Side-chain replacements in an antibody Fv modelled against a bacterial KTSC domain-containing protein

The target, a bacterial KTSC domain-containing protein, has the sequence: MEFPRSSVIKSADYDPEARTLDVTFRTDRRYTYFGVPDHVFDALVTASSAGEYFNTHIRDHYESERH

The starting antibody Fv has the sequences: VH: QVQLVQSGAEVKKPGASVKVSCKASGYTFTDHEINWMRQAPGQGLEWMGWILPDIDMQTYADKFQGRVTFTLDTSISTAYMELSRLRSDDTAVYYCARVWSENRPNSPLDIWGQGTLVTVSS VL: DVVMTQSPLSLPVTLGQPASISCRSSQSVDPFGFPTIVHWYLQKPGQSPQLLIYENSKRASGVPDRFSGSGSGTDFTLKISRVEAEDVGVYYCMQLRQGRYTFGQGTKLEIK

Structure prediction before any mutation:
């Protein structure tokens, strides 16, 4: 999933069975967020500001792994 | 040893700007968010915002939006806070602090700089 | 907006006696149901703050076991089982919510 309007998020890939969200940032840094529900990914995709949604609802709620 | 070392005290006139530095050592600078706080004389801690170099992202507290800017120089492992249009009630000790882990949700601030006194007087 | 309210704001204590500091959040959960997580800091006289308790109840490295944290929902407590002279300073609770940190007002602990 591409985020062409976001200055922070380049793309994100969600696996609903693993409940993992892979986020690639405009810096090309990649993080995997664990235990992310479907509705959180759906909200990220539809948010008016994906960067603001990520910061307020994802970043500090789910453990992650940096790649 | 992990530490944050801040620049020395500054005396400024109202309307001026101040730029405080925060130099990191003993860890990978870009792996940790840097938060800025201030503490007016005899008062409590007030959060000003944070910067995360790894994803080029920053947030400012509403009170400081439009007056504060956070920047980095990763080549010397240093974070900067610049506050403009200073007023006398900006007189405070300014602190930088790092987030312990970017991988843990709600990670605490584990290492703090020693503080920088900024005095704004006419 | 989240408000963190500490009580008492001034806490005179006799050496060797217990002390208790309360921190109350105006909200118990965020919109997605995540509970409030609180960290505690001690600022000793003339020093910068230092991490004391994280994630409500976990002691930071080097913190004596006479310090304990507890609580959930809106109410969080820092306890010192036996106050020593080195415990003097201002205690702050802090939370992160929606990308923003909020400190309590501080509790000044003094030996009386």
């Amino acid at each position: 999933m591409e985020f062409p309007r976001s200055s922070v998020i380049k793309s994100a890939d969600y696996d609903p069975e693993a409940r993992t969200l892979d986020v690639t940032f405009r810096t090309d840094r990649r993080y995997t967020y664990f235990g992310v529900p479907d509705h959180v990914f759906d909200a990220l995709v539809t948010a008016s500001s994906a960067g603001e949604y990520f910061n307020t609802h994802i970043r500090d709620h789910y453990e992650s792994e940096r790649h | 040893q992990v530490q944050l070392v801040q620049s020395g005290a500054e005396v400024k006139k109202p309307g001026a700007s101040v730029k405080v530095s925060c130099k990191a050592s003993g860890y990978t600078f870009t792996d940790h968010e840097i938060n800025w706080m201030r503490q007016a004389p005899g008062q409590g801690l007030e959060w000003m915002g944070w910067i995360l170099p790894d994803i080029d992202m920053q947030t400012y507290a509403d009170k400081f939006q439009g007056r504060v800017t956070f920047t980095l120089d990763t080549s010397i492992s240093t974070a900067y806070m610049e506050l403009s249009r200073l007023r006398s009630d900006d007189t405070a000790v300014y602190y930088c602090a790092r987030v312990w882990s970017e991988n843990r949700p709600n990670s605490p601030l584990d290492i703090w700089g020693q503080g920088t006194l900024v005095t704004v007087s006419s | 907006d989240v408000v963190m309210t500490q009580s008492p704001l001034s806490l005179p204590v006799t050496l060797g006696q217990p002390a208790s500091i309360s921190c109350r959040s105006s909200q118990s959960v965020d919109p997605f149901g995540f509970p409030t997580i609180v960290h505690w800091y001690l600022q000793k006289p003339g020093q910068s703050p230092q991490l004391l308790i994280y994630e409500n109840s976990k002691r930071a490295s080097g913190v004596p076991d006479r310090f304990s944290g507890s609580g959930s929902g809106t109410d969080f407590t820092l306890k010192i089982s036996r106050v020593e002279a080195e415990d003097v300073g201002v205690y702050y609770c802090m939370q992160l919510r929606q990308g923003r940190y909020t400190f309590g007002q501080g509790t000044k602990l003094e030996i009386k």

The site centres on the target's helical stretch around N55 to H61 and continues through Y62 and E63 into the strand S64 to R66, with F25, T27, R29 and Y31 alongside. Binder residues are marked HC (heavy chain) or LC (light chain) and numbered sequentially along each chain; unmarked residues belong to the target. Every structure and binding effect described here is predicted by computation, and none is measured. Each variant is made from, and compared with, the best design so far.

The first variant is HC N103S/LC F34S. The asparagine pairs backbone to backbone with S64, adding packing and a further hydrogen bond, while the phenylalanine lies against H61 and Y62. Predicted affinity decreases. HC S103 keeps only the backbone pairing, and LC S34 trades packing for a hydrogen bond to H61. Losing the aromatic surface is a plausible cost, though neither replacement is tested alone.

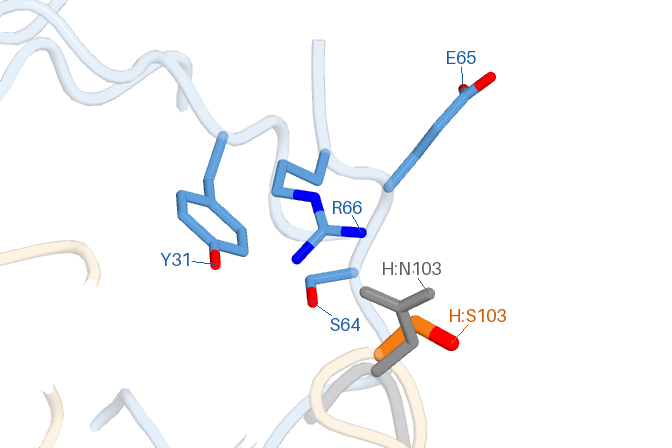
HC N103S beside S64, E65 and R66, with the old side chain in gray, the new one in orange and target residues in blue. Dashes in these pictures mark polar contacts in a single prediction; some don't hold up in repeat predictions, and the text doesn't count them.

LC F32R replaces a ring that rests on Y53 and H57. The change is predicted to impair binding severely, and no reliable pose emerges. A long, positively charged side chain may be poorly tolerated against this aromatic patch.

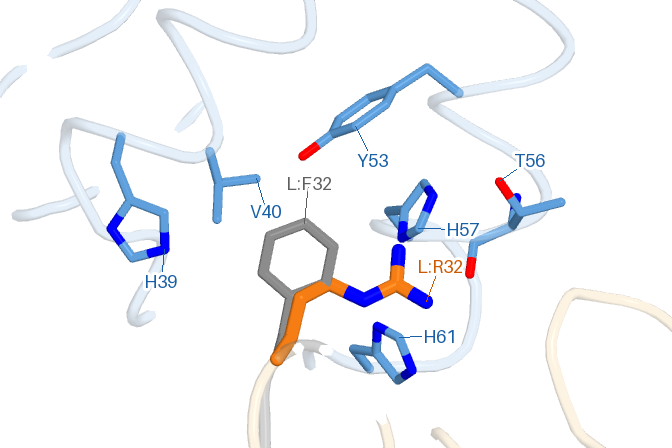
LC F32R laid onto the earlier design's pose, near Y53, H57 and H61.

HC D31N/HC D54Y/LC D30K changes three aspartates. HC D31 forms a salt bridge with R66, HC D54 bridges R29 and R66 and hydrogen-bonds to T27 and Y31, and LC D30 hydrogen-bonds to H61. Predicted affinity is far lower, and the binder cannot be placed with confidence. Removing the acidic partners of the target's arginines is a likely contributor.

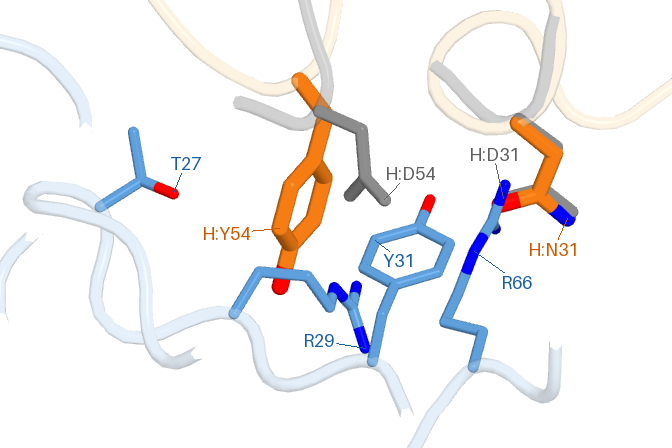
HC D54Y/HC D31N laid onto the earlier design's pose, with T27, R29, Y31 and R66.

HC N103R/HC P105V/LC Q98P alters the asparagine paired with S64, a proline nestled along D60 to E63, and a glutamine touching T56. The combination is predicted to diminish binding greatly, leaving the new contacts uncertain. Because proline restricts the backbone, removing one and introducing another could reshape both CDR3 loops.

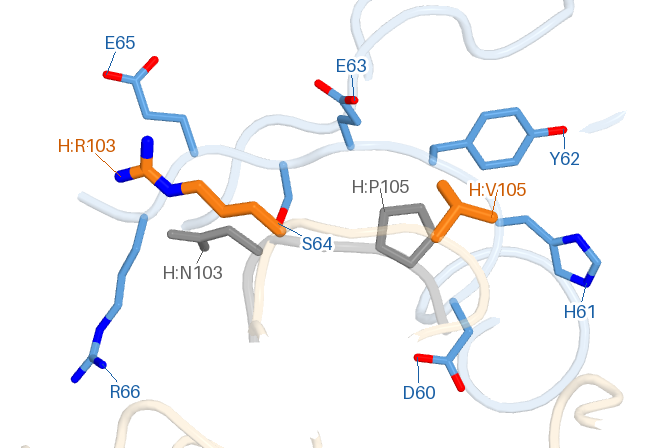
HC P105V/HC N103R along the target segment from D60 to R66.

In HC D54M/LC F34T, the aspartate bridging R29 and R66 changes together with the ring on H61 and Y62. Predicted affinity decreases sharply, with no dependable model of the complex. Methionine cannot form salt bridges and threonine offers less surface than phenylalanine, so both replacements may contribute.

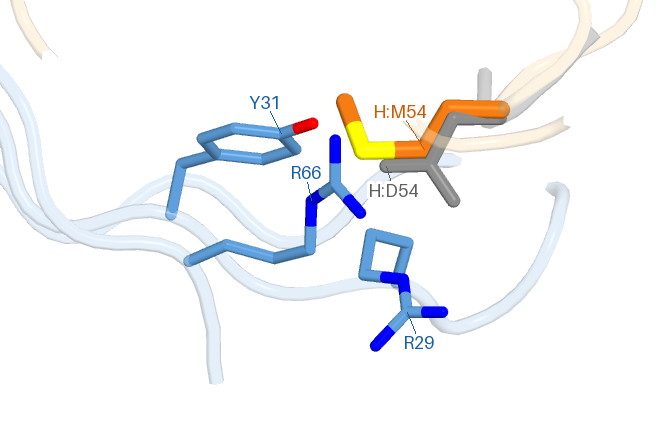
HC D54M laid onto the earlier design's pose, among R29, Y31 and R66.

HC D54E/HC P105S changes the same aspartate and the proline lying along D60 to E63. Predicted affinity is much lower, and the pose is unresolved. Keeping the charge is not enough in this pairing: glutamate may be too long for the arginine site, serine may loosen the loop, or both.

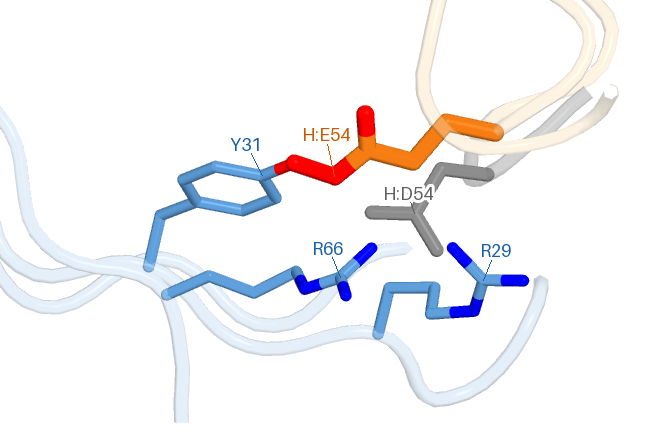
HC D54E with R29, Y31 and R66.

HC I55F replaces an isoleucine in contact with F25 and R29. This alone is predicted to impair binding greatly. No trustworthy pose shows why, but since both side chains are hydrophobic, the ring's size or shape is the likely difficulty.

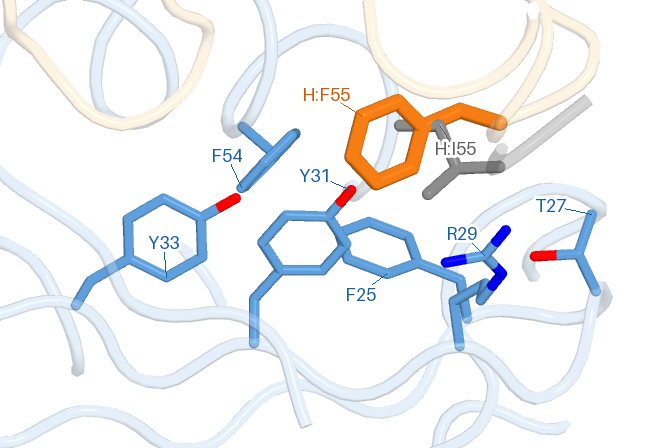
HC I55F near F25, R29, Y31 and F54.

LC F32I puts an aliphatic side chain in place of the ring on Y53 and H57. Predicted affinity is essentially unchanged, and the replacement is not kept. The isoleucine touches only H57, while D60 gains a backbone hydrogen bond with HC N106 and loses contact with HC P105. An aromatic ring thus seems dispensable here.

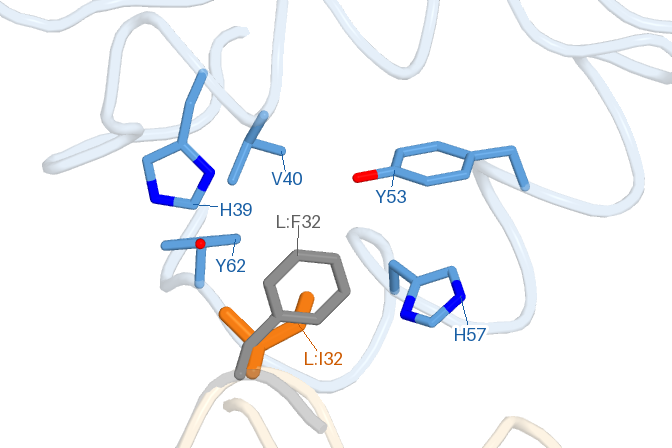
LC F32I near Y53, H57 and Y62.

HC E33I replaces a glutamate that forms a salt bridge with R59. Predicted affinity decreases steeply, and the binder has no well-defined placement. As the only change, it suggests that R59 needs an acidic partner at this position.

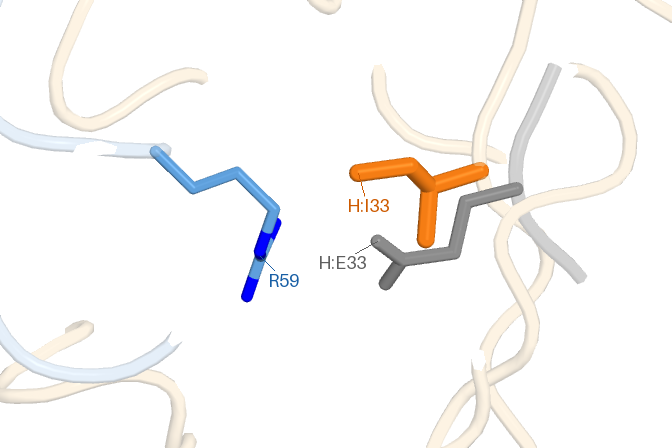
HC E33I opposite R59.

LC G99S, still on the starting design, adds a side chain where glycine only grazes N55, T56 and D60. Predicted affinity increases, and this becomes the best design so far. The serine hydrogen-bonds to both the backbone and side chain of N55. Nearby, LC R97 and LC Q98 gain hydrogen bonds to D60, while LC L96 loses its contact there. A small hydroxyl group appears to reach polar partners that glycine leaves unused.

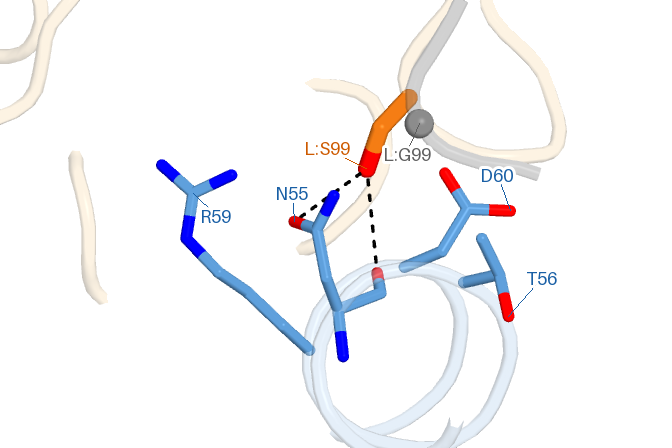
LC G99S beside N55, T56, R59 and D60.

LC D30Y/LC R97Q/LC S99N changes the aspartate bonded to H61, an arginine holding D60 by a salt bridge and a hydrogen bond, and the new serine on N55. Together they are predicted to diminish binding greatly, and the contacts cannot be assigned. Any relief of repulsion between LC D30 and D60 is presumably outweighed by lost polar contacts or added bulk.

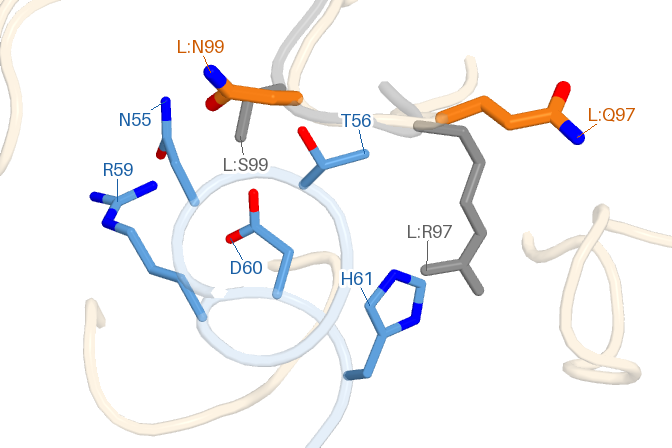
LC S99N/LC R97Q near N55, T56, D60 and H61.

HC I55L/HC P105V exchanges the isoleucine on F25 and R29 and the proline along D60 to E63 for other nonpolar residues. Predicted affinity is far lower, without a credible pose. Shape may matter more than hydrophobicity at these positions, although the two effects cannot be separated.

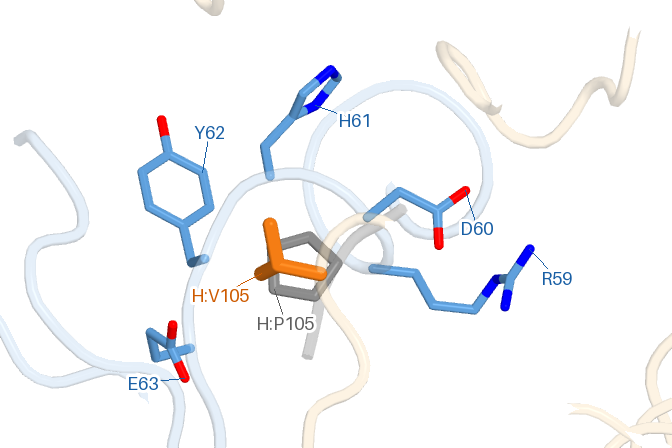
HC P105V against the target segment from R59 to E63.

HC N103R/LC R97Y replaces the asparagine paired with S64 and the arginine bridging to D60. The pair is predicted to impair binding severely. HC R103 retains the S64 contacts, but LC Y97 makes no lasting contact. The salt bridge from HC E102 to R59 disappears, as do the contacts of LC Q98 with D60 and HC I55 with R29. New hydrogen bonds from HC E102 to Y31 and LC S99 to D60 apparently fail to make up for the lost charge pairs.

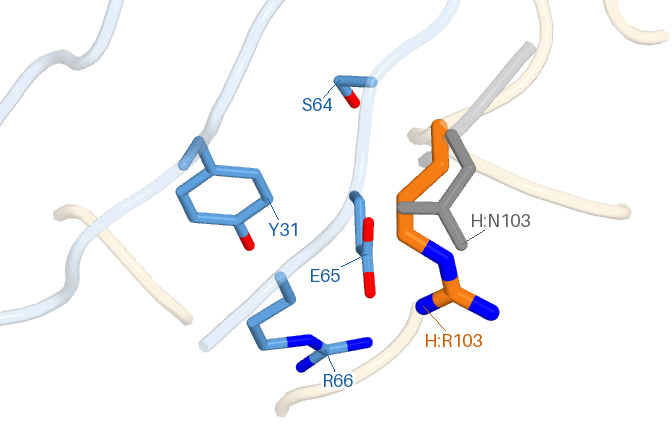
HC N103R with Y31, S64, E65 and R66.

HC S107H changes a CDR-H3 serine that has no persistent contact with the target. Predicted affinity decreases greatly, and the modelled complex is unreliable. Target contacts do not explain this; the larger side chain might disturb the loop's own conformation.

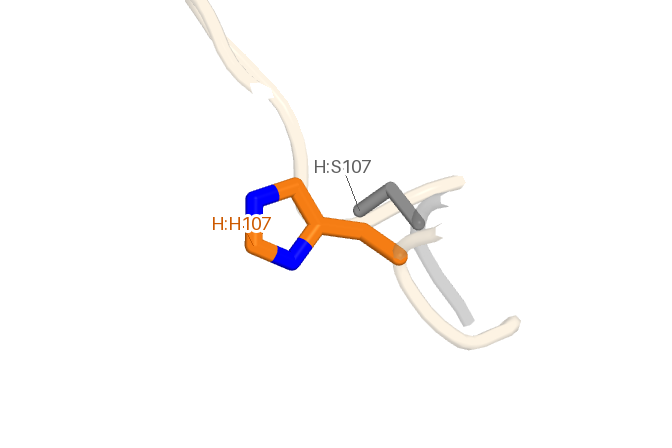
HC S107H, with no target residue close enough to be drawn.

LC F32D/LC Y101R replaces the phenylalanine, which now rests on H57 and H61, and a tyrosine without a stable target contact. The variant is predicted to improve binding, and both replacements are carried forward. LC D32 still touches both histidines and adds a hydrogen bond to H57, whereas LC R101 does not engage the target. LC L96 regains contact with D60, the hydrogen bonds of LC R97 and LC Q98 to D60 lapse, and HC I55 leaves R29. A carboxylate can accept a hydrogen bond from histidine, which may explain the contrast with LC F32R, but an indirect contribution from LC R101 remains possible.

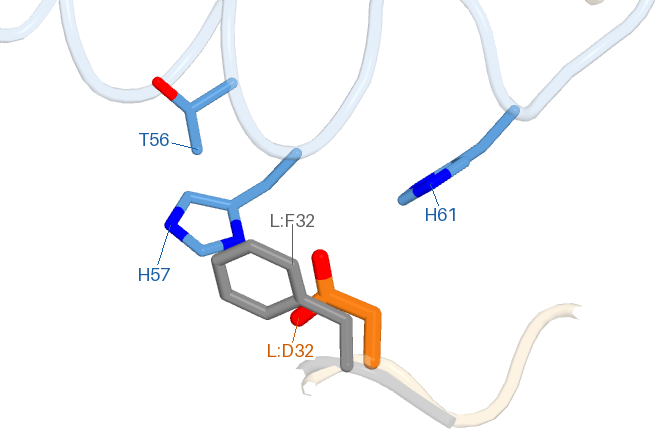
LC F32D beside T56, H57 and H61.

HC N106Y/LC D32Y changes an asparagine that just brushes D60 and the aspartate bonded to H57. Predicted affinity is lower. HC Y106 bonds to the D60 backbone and to H61, against which it also packs, but LC Y32 keeps only packing with H57. HC N103 gains a hydrogen bond to S64, while HC I55, HC T59 and HC P105 lose contacts with Y31, N55 and D60, respectively. The new contacts seem not to repay these losses and that of the H57 hydrogen bond.

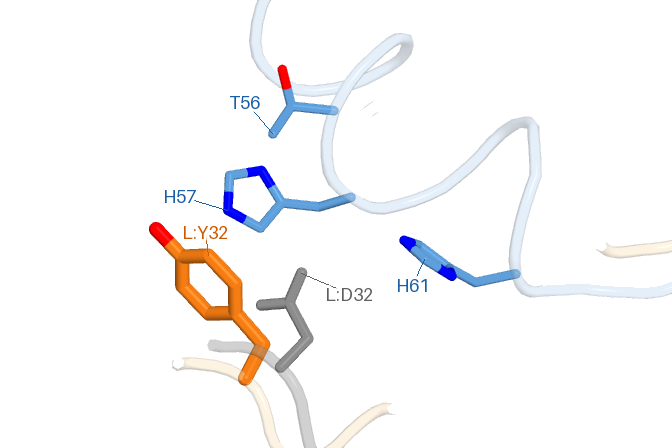
LC D32Y beside T56, H57 and H61.

HC D31T/HC P53L/HC N103S replaces an aspartate bridging to R66, a proline with no regular target contact, and the asparagine on S64. The set is predicted to boost binding and becomes the best design so far. HC T31 touches R66 without the salt bridge, HC L53 skims T27, and HC S103 keeps the backbone pairing while adding a hydrogen bond to the S64 backbone. HC E102 and HC N106 gain backbone hydrogen bonds to S64 and D60, respectively, as HC P105 leaves D60. Better pairing of CDR-H3 with the target may explain the gain, but HC N103S also appears in the first variant, so its value may depend on the accompanying replacements.

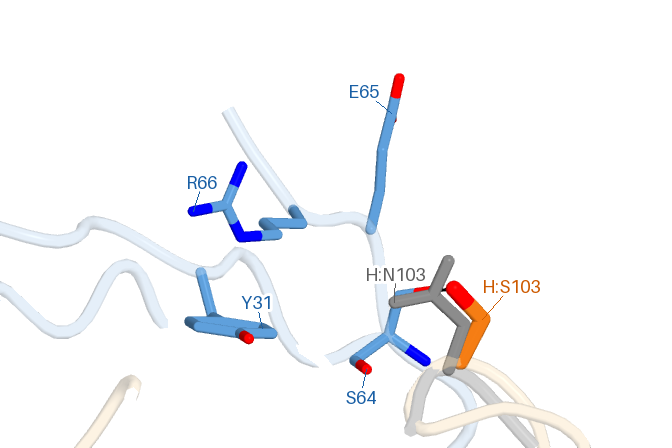
HC N103S with Y31, S64, E65 and R66.

HC E102S/HC P105K/LC D30H changes the glutamate engaging R59 and S64, the proline on H61 to E63, and the aspartate bonded to H61. Predicted affinity decreases sharply. HC S102 scarcely reaches S64, and both LC H30 and LC D32 lose H61, although HC K105 keeps its packing and adds a backbone hydrogen bond to E63. HC M57 gains contact with F54 and LC S99 with R59, but HC E33 now lies near the like-charged D60. A lost R59 salt bridge and new repulsion are plausible causes.

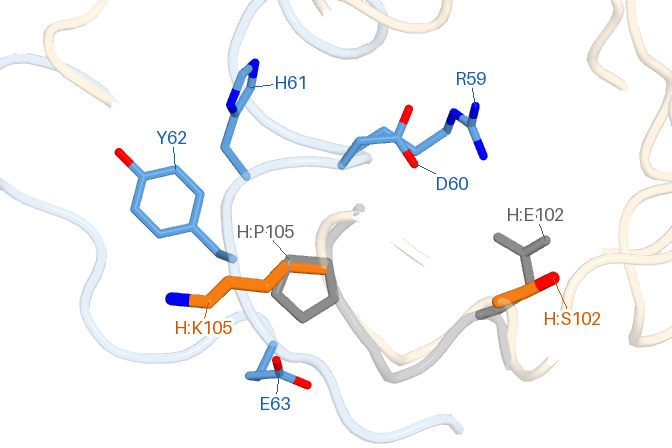
HC P105K/HC E102S along the target segment from R59 to E63.

The best design overall carries HC D31T/HC P53L/HC N103S and LC F32D/LC G99S/LC Y101R. Its predicted affinity is far higher than that of the starting Fv, and its interface is modelled with confidence.

Its sequences are: VH: QVQLVQSGAEVKKPGASVKVSCKASGYTFTTHEINWMRQAPGQGLEWMGWILLDIDMQTYADKFQGRVTFTLDTSISTAYMELSRLRSDDTAVYYCARVWSESRPNSPLDIWGQGTLVTVSS VL: DVVMTQSPLSLPVTLGQPASISCRSSQSVDPDGFPTIVHWYLQKPGQSPQLLIYENSKRASGVPDRFSGSGSGTDFTLKISRVEAEDVGVYYCMQLRQSRRTFGQGTKLEIK

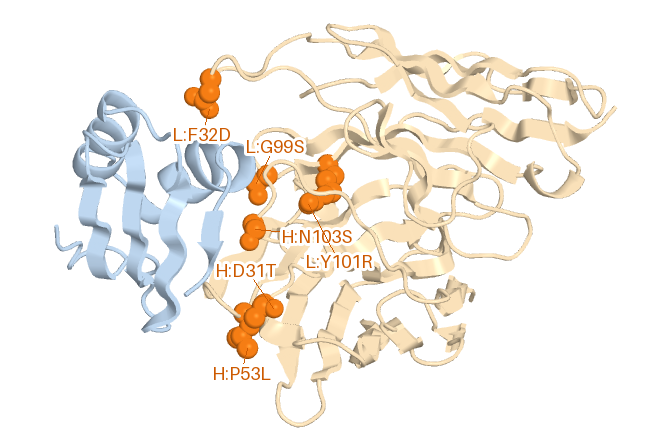
The whole final complex, with the target in pale blue, the binder in pale orange and side chains that differ from the start as orange spheres.

Against this target, the predictions favor acidic side chains facing the arginines: HC E33 and HC E102 at R59, and HC D54 between R29 and R66. Only HC E33 is tested alone, and the additional R66 salt bridge from HC D31 can be given up. They also favor short polar side chains, with LC S99 at N55 and, on evidence from combined replacements, LC D32 at H57, LC D30 at H61 and HC S103 along the S64 backbone. Nonpolar packing comes from HC I55 on F25, HC P105 on H61 to E63 and LC F34 on H61 and Y62, with the untested HC W50 and HC M57 around N55.

The predictions argue against a hydrophobic residue in place of HC E33, arginine at LC position 32, and bulky rings at HC positions 55 and 107. Every variant that replaces HC D54, HC P105, LC D30, LC F34 or LC R97 also has lower predicted affinity, always alongside other changes, so retaining these residues is the cautious choice.